Target, sulfur carrier protein TusA from Gammaproteobacteria: MCKRADVVVDAKGLRCPEPLMLIRNKMLDMSAGQVIKVVATDPSTSWDFPNFCRFLNHELICQEQDEQEYRYWIRKGG
Starting binder, a nanobody: QVQLQESGGGLVQAGGSLRLSCAASGITLSRYAAAWYRQTPGKQRERIAIIFRGGFALYVDSVKGRFTISRDDAKNTMYLQMNSLIPEDTAVYYCNLERGSPGREEDFWGRGTQVTVSS

Residues are numbered sequentially along each chain as shown. All structures here are models, and every outcome is a prediction model's score for the interface, with no experiment behind it.

The site on TusA is mostly helical. Its greasy part is formed by L20, M21, W47, F52, F55 and L56, with P17 at the edge. Polar and charged residues lie among these: R24, S44, D48, N51 and R54.

In the starting model, the nanobody covers this surface mainly with its second CDR. Binder F52 lies against target L20, D48, N51 and F52, while F56 sits on P17, L20, M21 and R24. L58 meets F52, F55 and L56, and I50 and V60 add contacts to F55. Binder R47 also rests on F55, but it and R104 lie close to target R54, which has the same charge. This was the first working design.

## Mutant 1: positions 52, 56 and 59

The edits were F to L at position 52, F to Y at position 56 and Y to G at position 59. The two phenylalanines made the broad CDR2 contacts described above, and Y59 only grazed target F55. The mutant scored far below the working design, which was kept. The model could not place the new side chains reliably, so no contacts can be compared. One plausible factor is the loss of aromatic surface at positions 52 and 59.

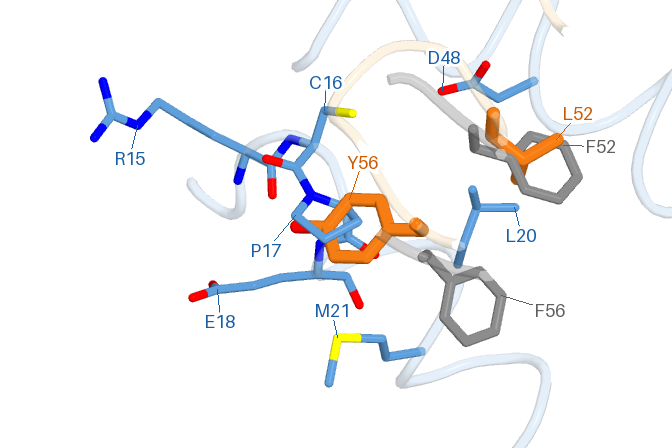
Close-up of F52L and F56Y, with the old side chains in gray, the new ones in orange and target residues, including C16, P17, L20, M21 and D48, in blue. Dashes in these pictures mark polar contacts in a single prediction; the text counts only contacts that most of the models share.

## Mutant 2: positions 58, 98 and 100

Here L became E at position 58, E became H at position 98 and G became H at position 100. L58 had packed against target F52, F55 and L56; E98 and G100, in CDR3, had only light contacts around N51 and R54. The mutant underperformed the working design in silico and was set aside. E58 formed a salt bridge with target R24 but kept only L56 of its former greasy contacts. H98 hydrogen-bonded to N51 and R54, and H100 reached P50. The likely cost was placing a charge where the target offers mostly nonpolar surface.

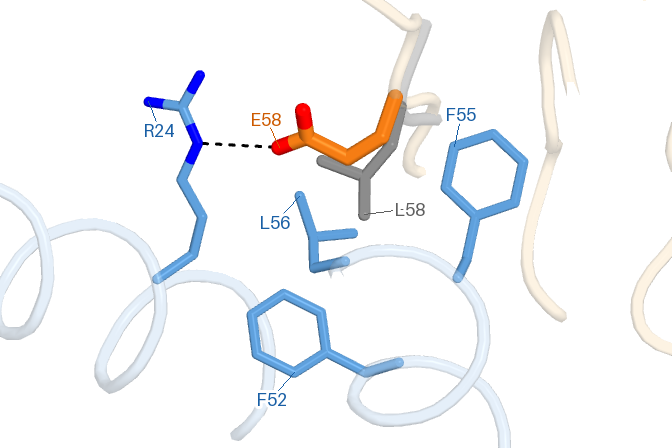
Close-up of L58E beside target R24, F52, F55 and L56.

## Mutant 3: positions 33 and 53

This mutant carried A to N at position 33, in CDR1, and R to Y at position 53, in CDR2. A33 had been in slight contact with target N51, and R53 with C16, P17 and W47. The pair was predicted to impair binding, and the working design remained in place. Neither new residue was positioned dependably in the model, so the contacts do not explain the drop.

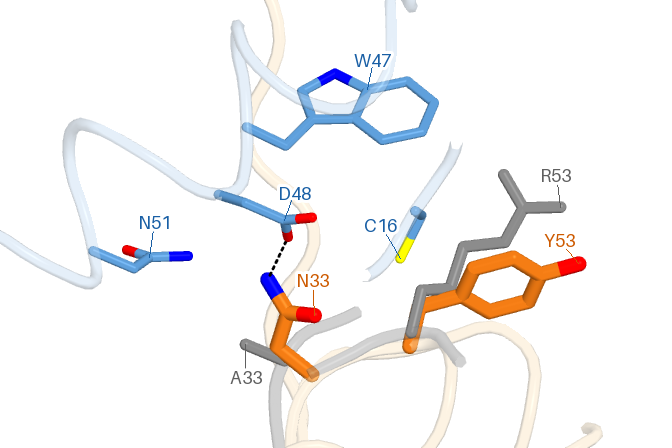
Close-up of A33N and R53Y near target C16, W47, D48 and N51.

## Mutant 4: positions 33, 98 and 100

The edits were A to I at position 33, E to L at position 98 and G to R at position 100. All three original residues made only marginal contacts, A33 with N51 and the other two around W47, N51 and R54. The mutant outperformed the working design in silico and replaced it. I33 now packed against W47 and N51. R100 lay on W47, and its side chain hydrogen-bonded to the backbone of S46. Binder R47 no longer crowded target R54 and instead bonded to the backbone of F55. The added contact with W47 probably helped, though the three edits cannot be separated.

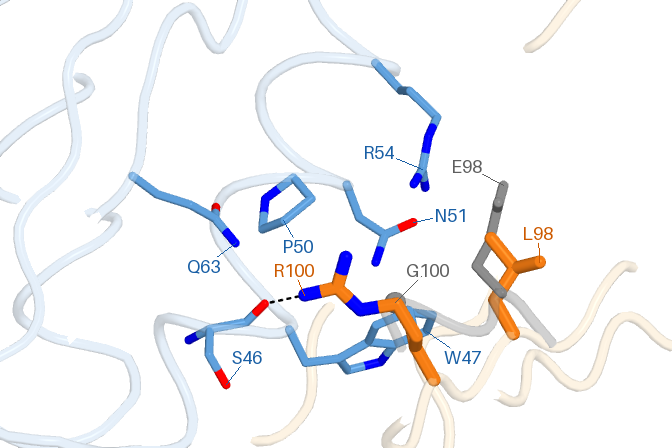
Close-up of E98L and G100R near target S46, W47, P50, N51 and R54.

## Mutant 5: positions 58, 59 and 105

L was changed to M at position 58, Y to I at position 59 and E to P at position 105. L58 touched target R24, F52, F55 and L56, Y59 skimmed F55, and E105 had no lasting contact. The mutant scored below the working design, which was retained. M58 kept its other partners but lost F55, and I59 and P105 made no stable contact. Elsewhere, binder D107 gained a salt bridge with R54, while R100 lost its bond to the S46 backbone. Weaker nonpolar contact with F55 may have contributed.

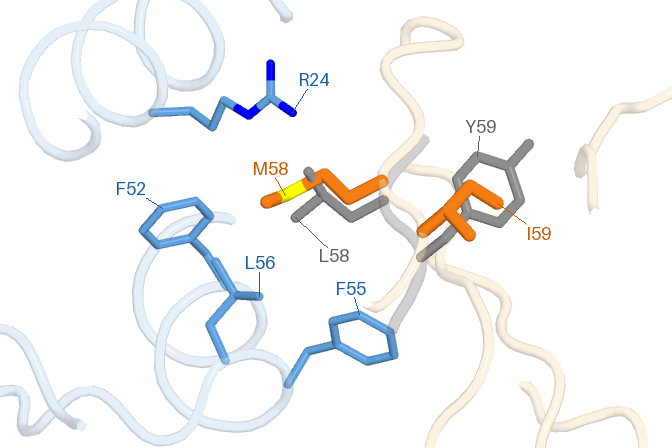
Close-up of L58M and Y59I near target R24, F52, F55 and L56.

## Mutant 6: positions 52, 98 and 100

Now F became A at position 52, L became I at position 98 and R became F at position 100. F52 still held its place over L20, D48, N51 and F52 of the target, L98 lightly met W47 and N51, and R100 had its W47 and S46 contacts. The combination was predicted to be strongly deleterious and was dropped. None of the replaced residues could be modelled with confidence. Alanine is far smaller than phenylalanine, so lost nonpolar surface at position 52 is a reasonable suspect.

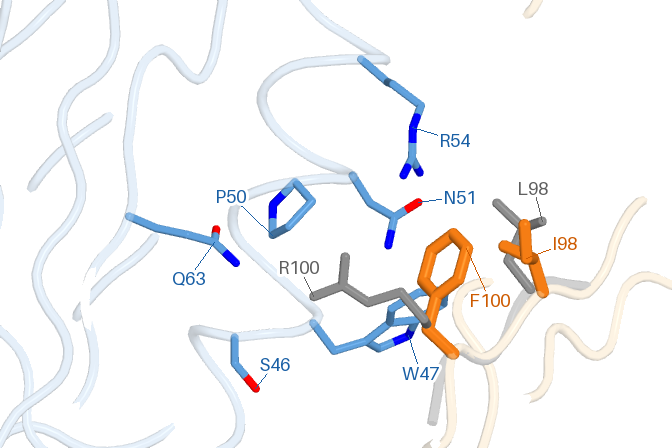
Close-up of L98I and R100F, laid onto the earlier design's pose, near target S46, W47, N51 and R54.

## Mutant 7: positions 33, 56 and 59

The edits were I to S at position 33, F to V at position 56 and Y to Q at position 59. I33 had packed on W47 and N51, F56 on P17, L20, M21 and R24, and Y59 had a glancing contact with F55. The mutant fell far short of the working design in silico, so the latter stayed. S33 gained a hydrogen bond to N51 but lost W47; V56 lost R24, and Q59 had no stable partner. A new salt bridge between binder D107 and R54 did not make up the deficit. Smaller or more polar side chains probably gave poorer nonpolar contact.

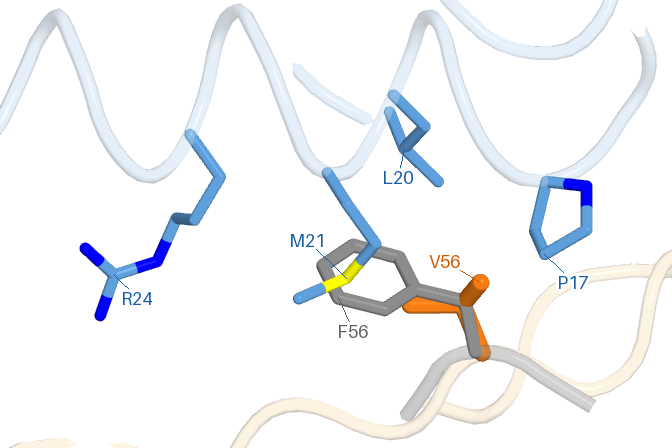
Close-up of F56V near target P17, L20, M21 and R24.

## Mutant 8: positions 52, 56 and 98

This one combined F to H at position 52, F to V at position 56 and L to E at position 98. The first two residues were the large CDR2 aromatics, and L98 made slight contact with W47 and N51. Predicted binding was greatly impaired, and the working design did not change. The model offered no trustworthy position for any of the three. Histidine is aromatic but more polar than phenylalanine, which may suit this greasy surface less well.

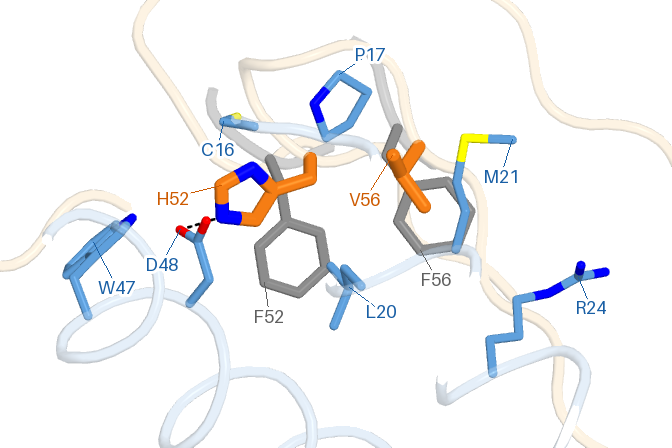
Close-up of F52H and F56V near target P17, L20, M21, R24, W47 and D48.

## Mutant 9: positions 29 and 103

L was replaced by S at position 29, in CDR1, and G by S at position 103, in CDR3. Neither original residue had a steady contact with the target. The mutant was predicted to be beneficial and became the working design. The two serines also made no stable contact, and R53 even lost its packing on W47. The contacts therefore do not account for the gain.

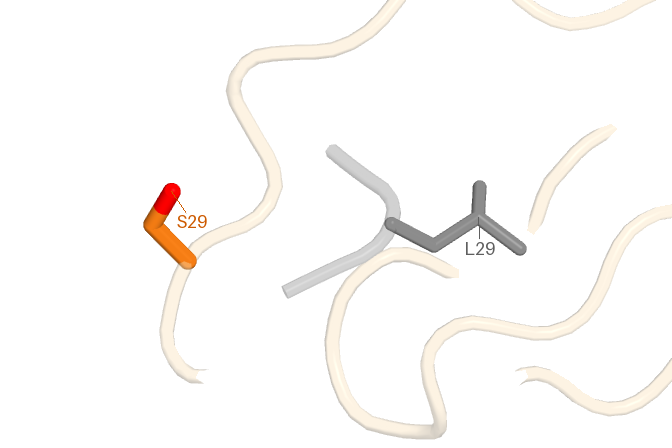
Close-up of L29S, with the old binder laid onto the new pose and no target residue near enough to be drawn.

## Mutant 10: positions 32, 52 and 100

The edits were Y to F at position 32, F to I at position 52 and R to V at position 100. Y32 lightly touched W47, F52 kept its broad contacts, and R100 packed on W47 while hydrogen-bonding to S46. The mutant scored well below the working design, which carried on unchanged. No dependable placement emerged for the new residues. Valine cannot replace the charge or side-chain hydrogen bonding of arginine, one possible reason among several.

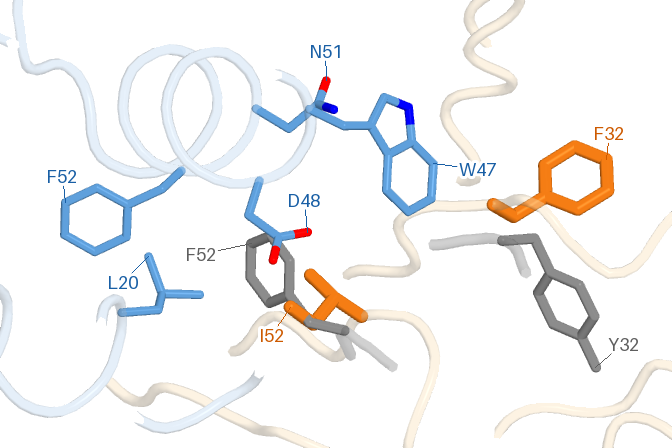
Close-up of Y32F and F52I near target L20, W47, D48, N51 and F52.

## Mutant 11: positions 58 and 100

L was changed to M at position 58 and R to F at position 100. L58 rested on R24, F52, F55 and L56; R100 combined packing on W47 with hydrogen bonds to S46. In silico, the pair underperformed by a large margin and was not adopted. M58 again lost F55, and F100 kept W47 but gave up both bonds to S46. The missing polar contacts are a likely part of the cost.

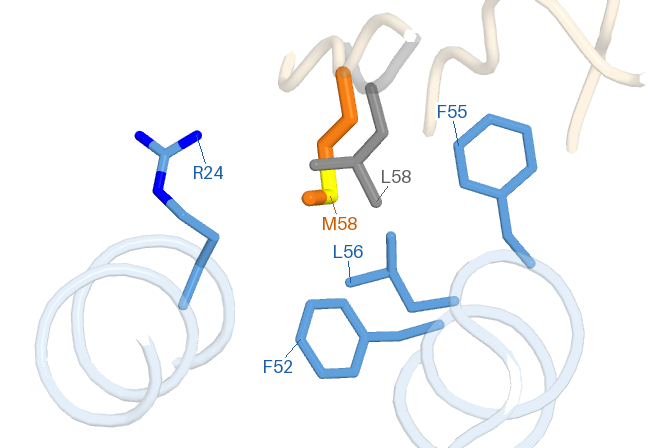
Close-up of L58M near target R24, F52, F55 and L56.

## Mutant 12: positions 31, 104 and 106

This mutant had R to D at position 31, R to G at position 104 and E to L at position 106. R31 just reached W47, while the two CDR3 residues had no settled contact. It scored above the working design and took its place. D31 touched W47 as lightly as before, and G104 and L106 stayed free of the target. Nearby, however, binder R53 packed on W47 and formed a salt bridge with D48. That pairing of opposite charges may explain some of the gain, but no single edit can be credited.

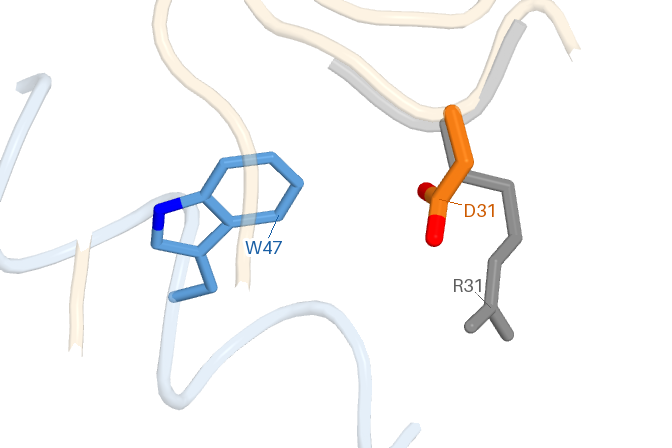
Close-up of R31D near target W47.

## Mutant 13: positions 31, 50 and 52

The edits were D to N at position 31, I to R at position 50 and F to R at position 52. D31 met W47 only slightly, I50 packed on F55, and F52 covered L20, D48, N51 and F52. The mutant was predicted to be highly deleterious, leaving the working design as it was. The altered residues had no reliable modelled position. Two positive charges in place of nonpolar side chains probably suit this surface badly.

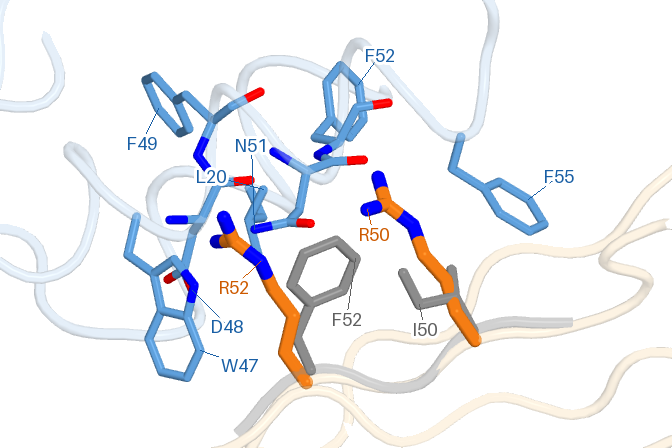
Close-up of I50R and F52R, laid onto the earlier design's pose, near target L20, D48, N51, F52 and F55.

## Mutant 14: positions 53, 59 and 98

R became K at position 53, Y became F at position 59 and L became Y at position 98. R53 held W47 and the salt bridge with D48; Y59 and L98 made only small contacts, with F55 and with W47 and N51. The result was far below the working design, which was kept. K53 lost both main partners and merely brushed C16 and P17. F59 touched F55 as before, and Y98 packed more fully on W47 and N51, yet binder E105 lost its hydrogen bonds to those same two residues. The lost polar contacts probably outweighed the added packing.

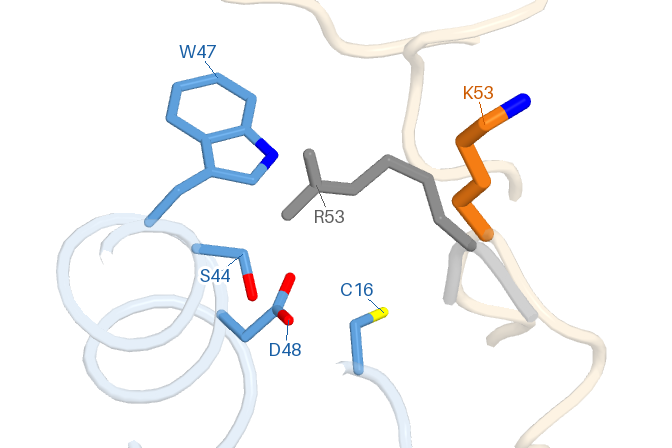
Close-up of R53K near target C16, S44, W47 and D48.

## Mutant 15: positions 31, 33 and 59

The changes were D to L at position 31, I to L at position 33 and Y to F at position 59. D31 lightly touched W47, I33 packed on W47 and N51, and Y59 grazed F55. Predicted binding was much worse, and the working design stood. L33 and F59 kept the old contacts, but L31 had none that lasted. R53 exchanged W47 and its D48 salt bridge for a hydrogen bond to S44, and E105 lost its bond to N51. Loss of the opposite-charge pairing with D48 may matter most.

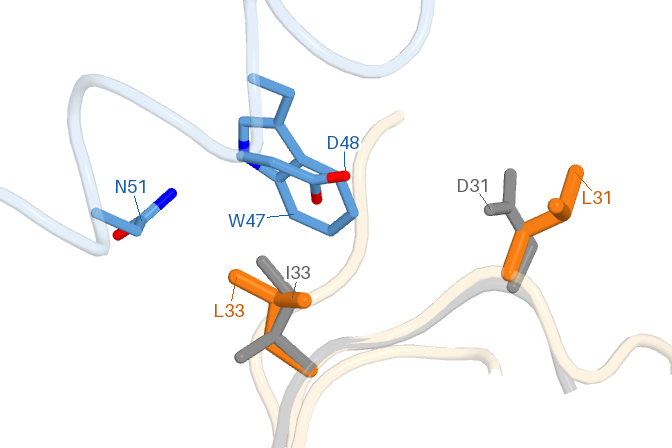
Close-up of D31L and I33L near target W47, D48 and N51.

## Mutant 16: positions 32, 33 and 59

Here Y became L at position 32, I became V at position 33 and Y became F at position 59. Y32 had a slight contact with W47, I33 packed on W47 and N51, and Y59 skimmed F55. The mutant lagged far behind the working design in silico and was rejected. L32 and F59 kept their small contacts, but V33 lost W47 and only lightly met D48 and N51. Valine's smaller side chain may leave less nonpolar contact here.

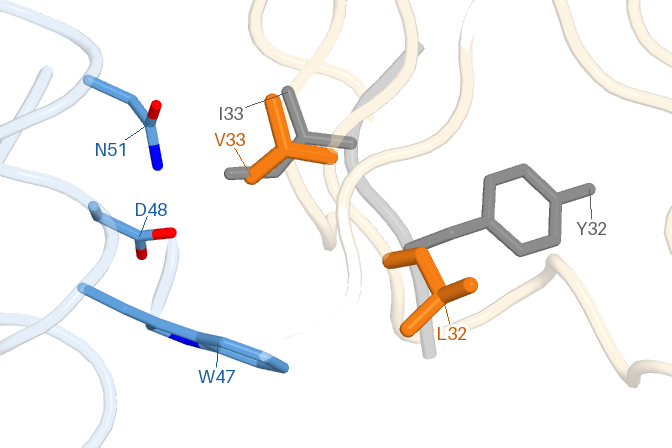
Close-up of Y32L and I33V near target W47, D48 and N51.

## What this target wants from a binder

The best design overall was therefore mutant 12, which scored far above the starting nanobody.

Final binder: QVQLQESGGGLVQAGGSLRLSCAASGITSSDYIAAWYRQTPGKQRERIAIIFRGGFALYVDSVKGRFTISRDDAKNTMYLQMNSLIPEDTAVYYCNLLRRSPSGELDFWGRGTQVTVSS

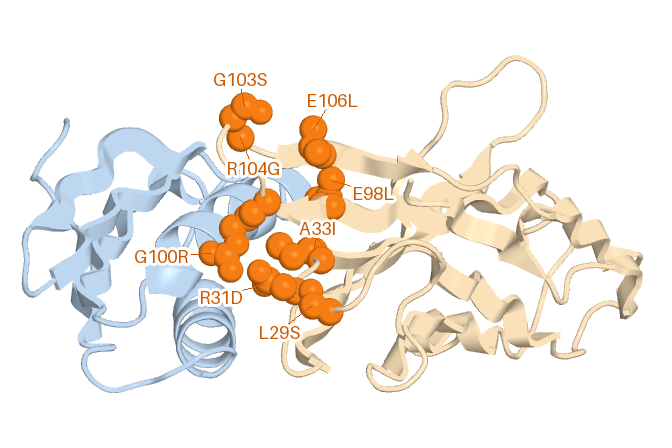
The whole final complex, with the target in pale blue, the binder in pale orange and the side chains that differ from the start as orange spheres.

The predictions favor a nonpolar CDR2 core. F at position 52 was kept against L, A, H, I and R, and F at position 56 against Y and V. L at position 58 was kept against E and M, and I at position 50 against R. Every one of these replacements came with other edits, so their separate costs are unknown.

Around that core, the predictions favor I at position 33, against W47 and N51; S, L and V there all appeared in weaker mutants. R is favored at position 100, where it combines packing on W47 with polar contact at S46 in some models, and at position 53, where it can pair with D48. In the final model, E105 also forms a salt bridge with R54 and hydrogen bonds to W47 and N51, while R47 reaches F55 and N57.

What to avoid, on this evidence, is charge or small side chains in the CDR2 core, and edits that disturb the pairing of R53 with D48. Residues away from the target can matter too: the changes at positions 29 and 103 scored well without any contact to explain them.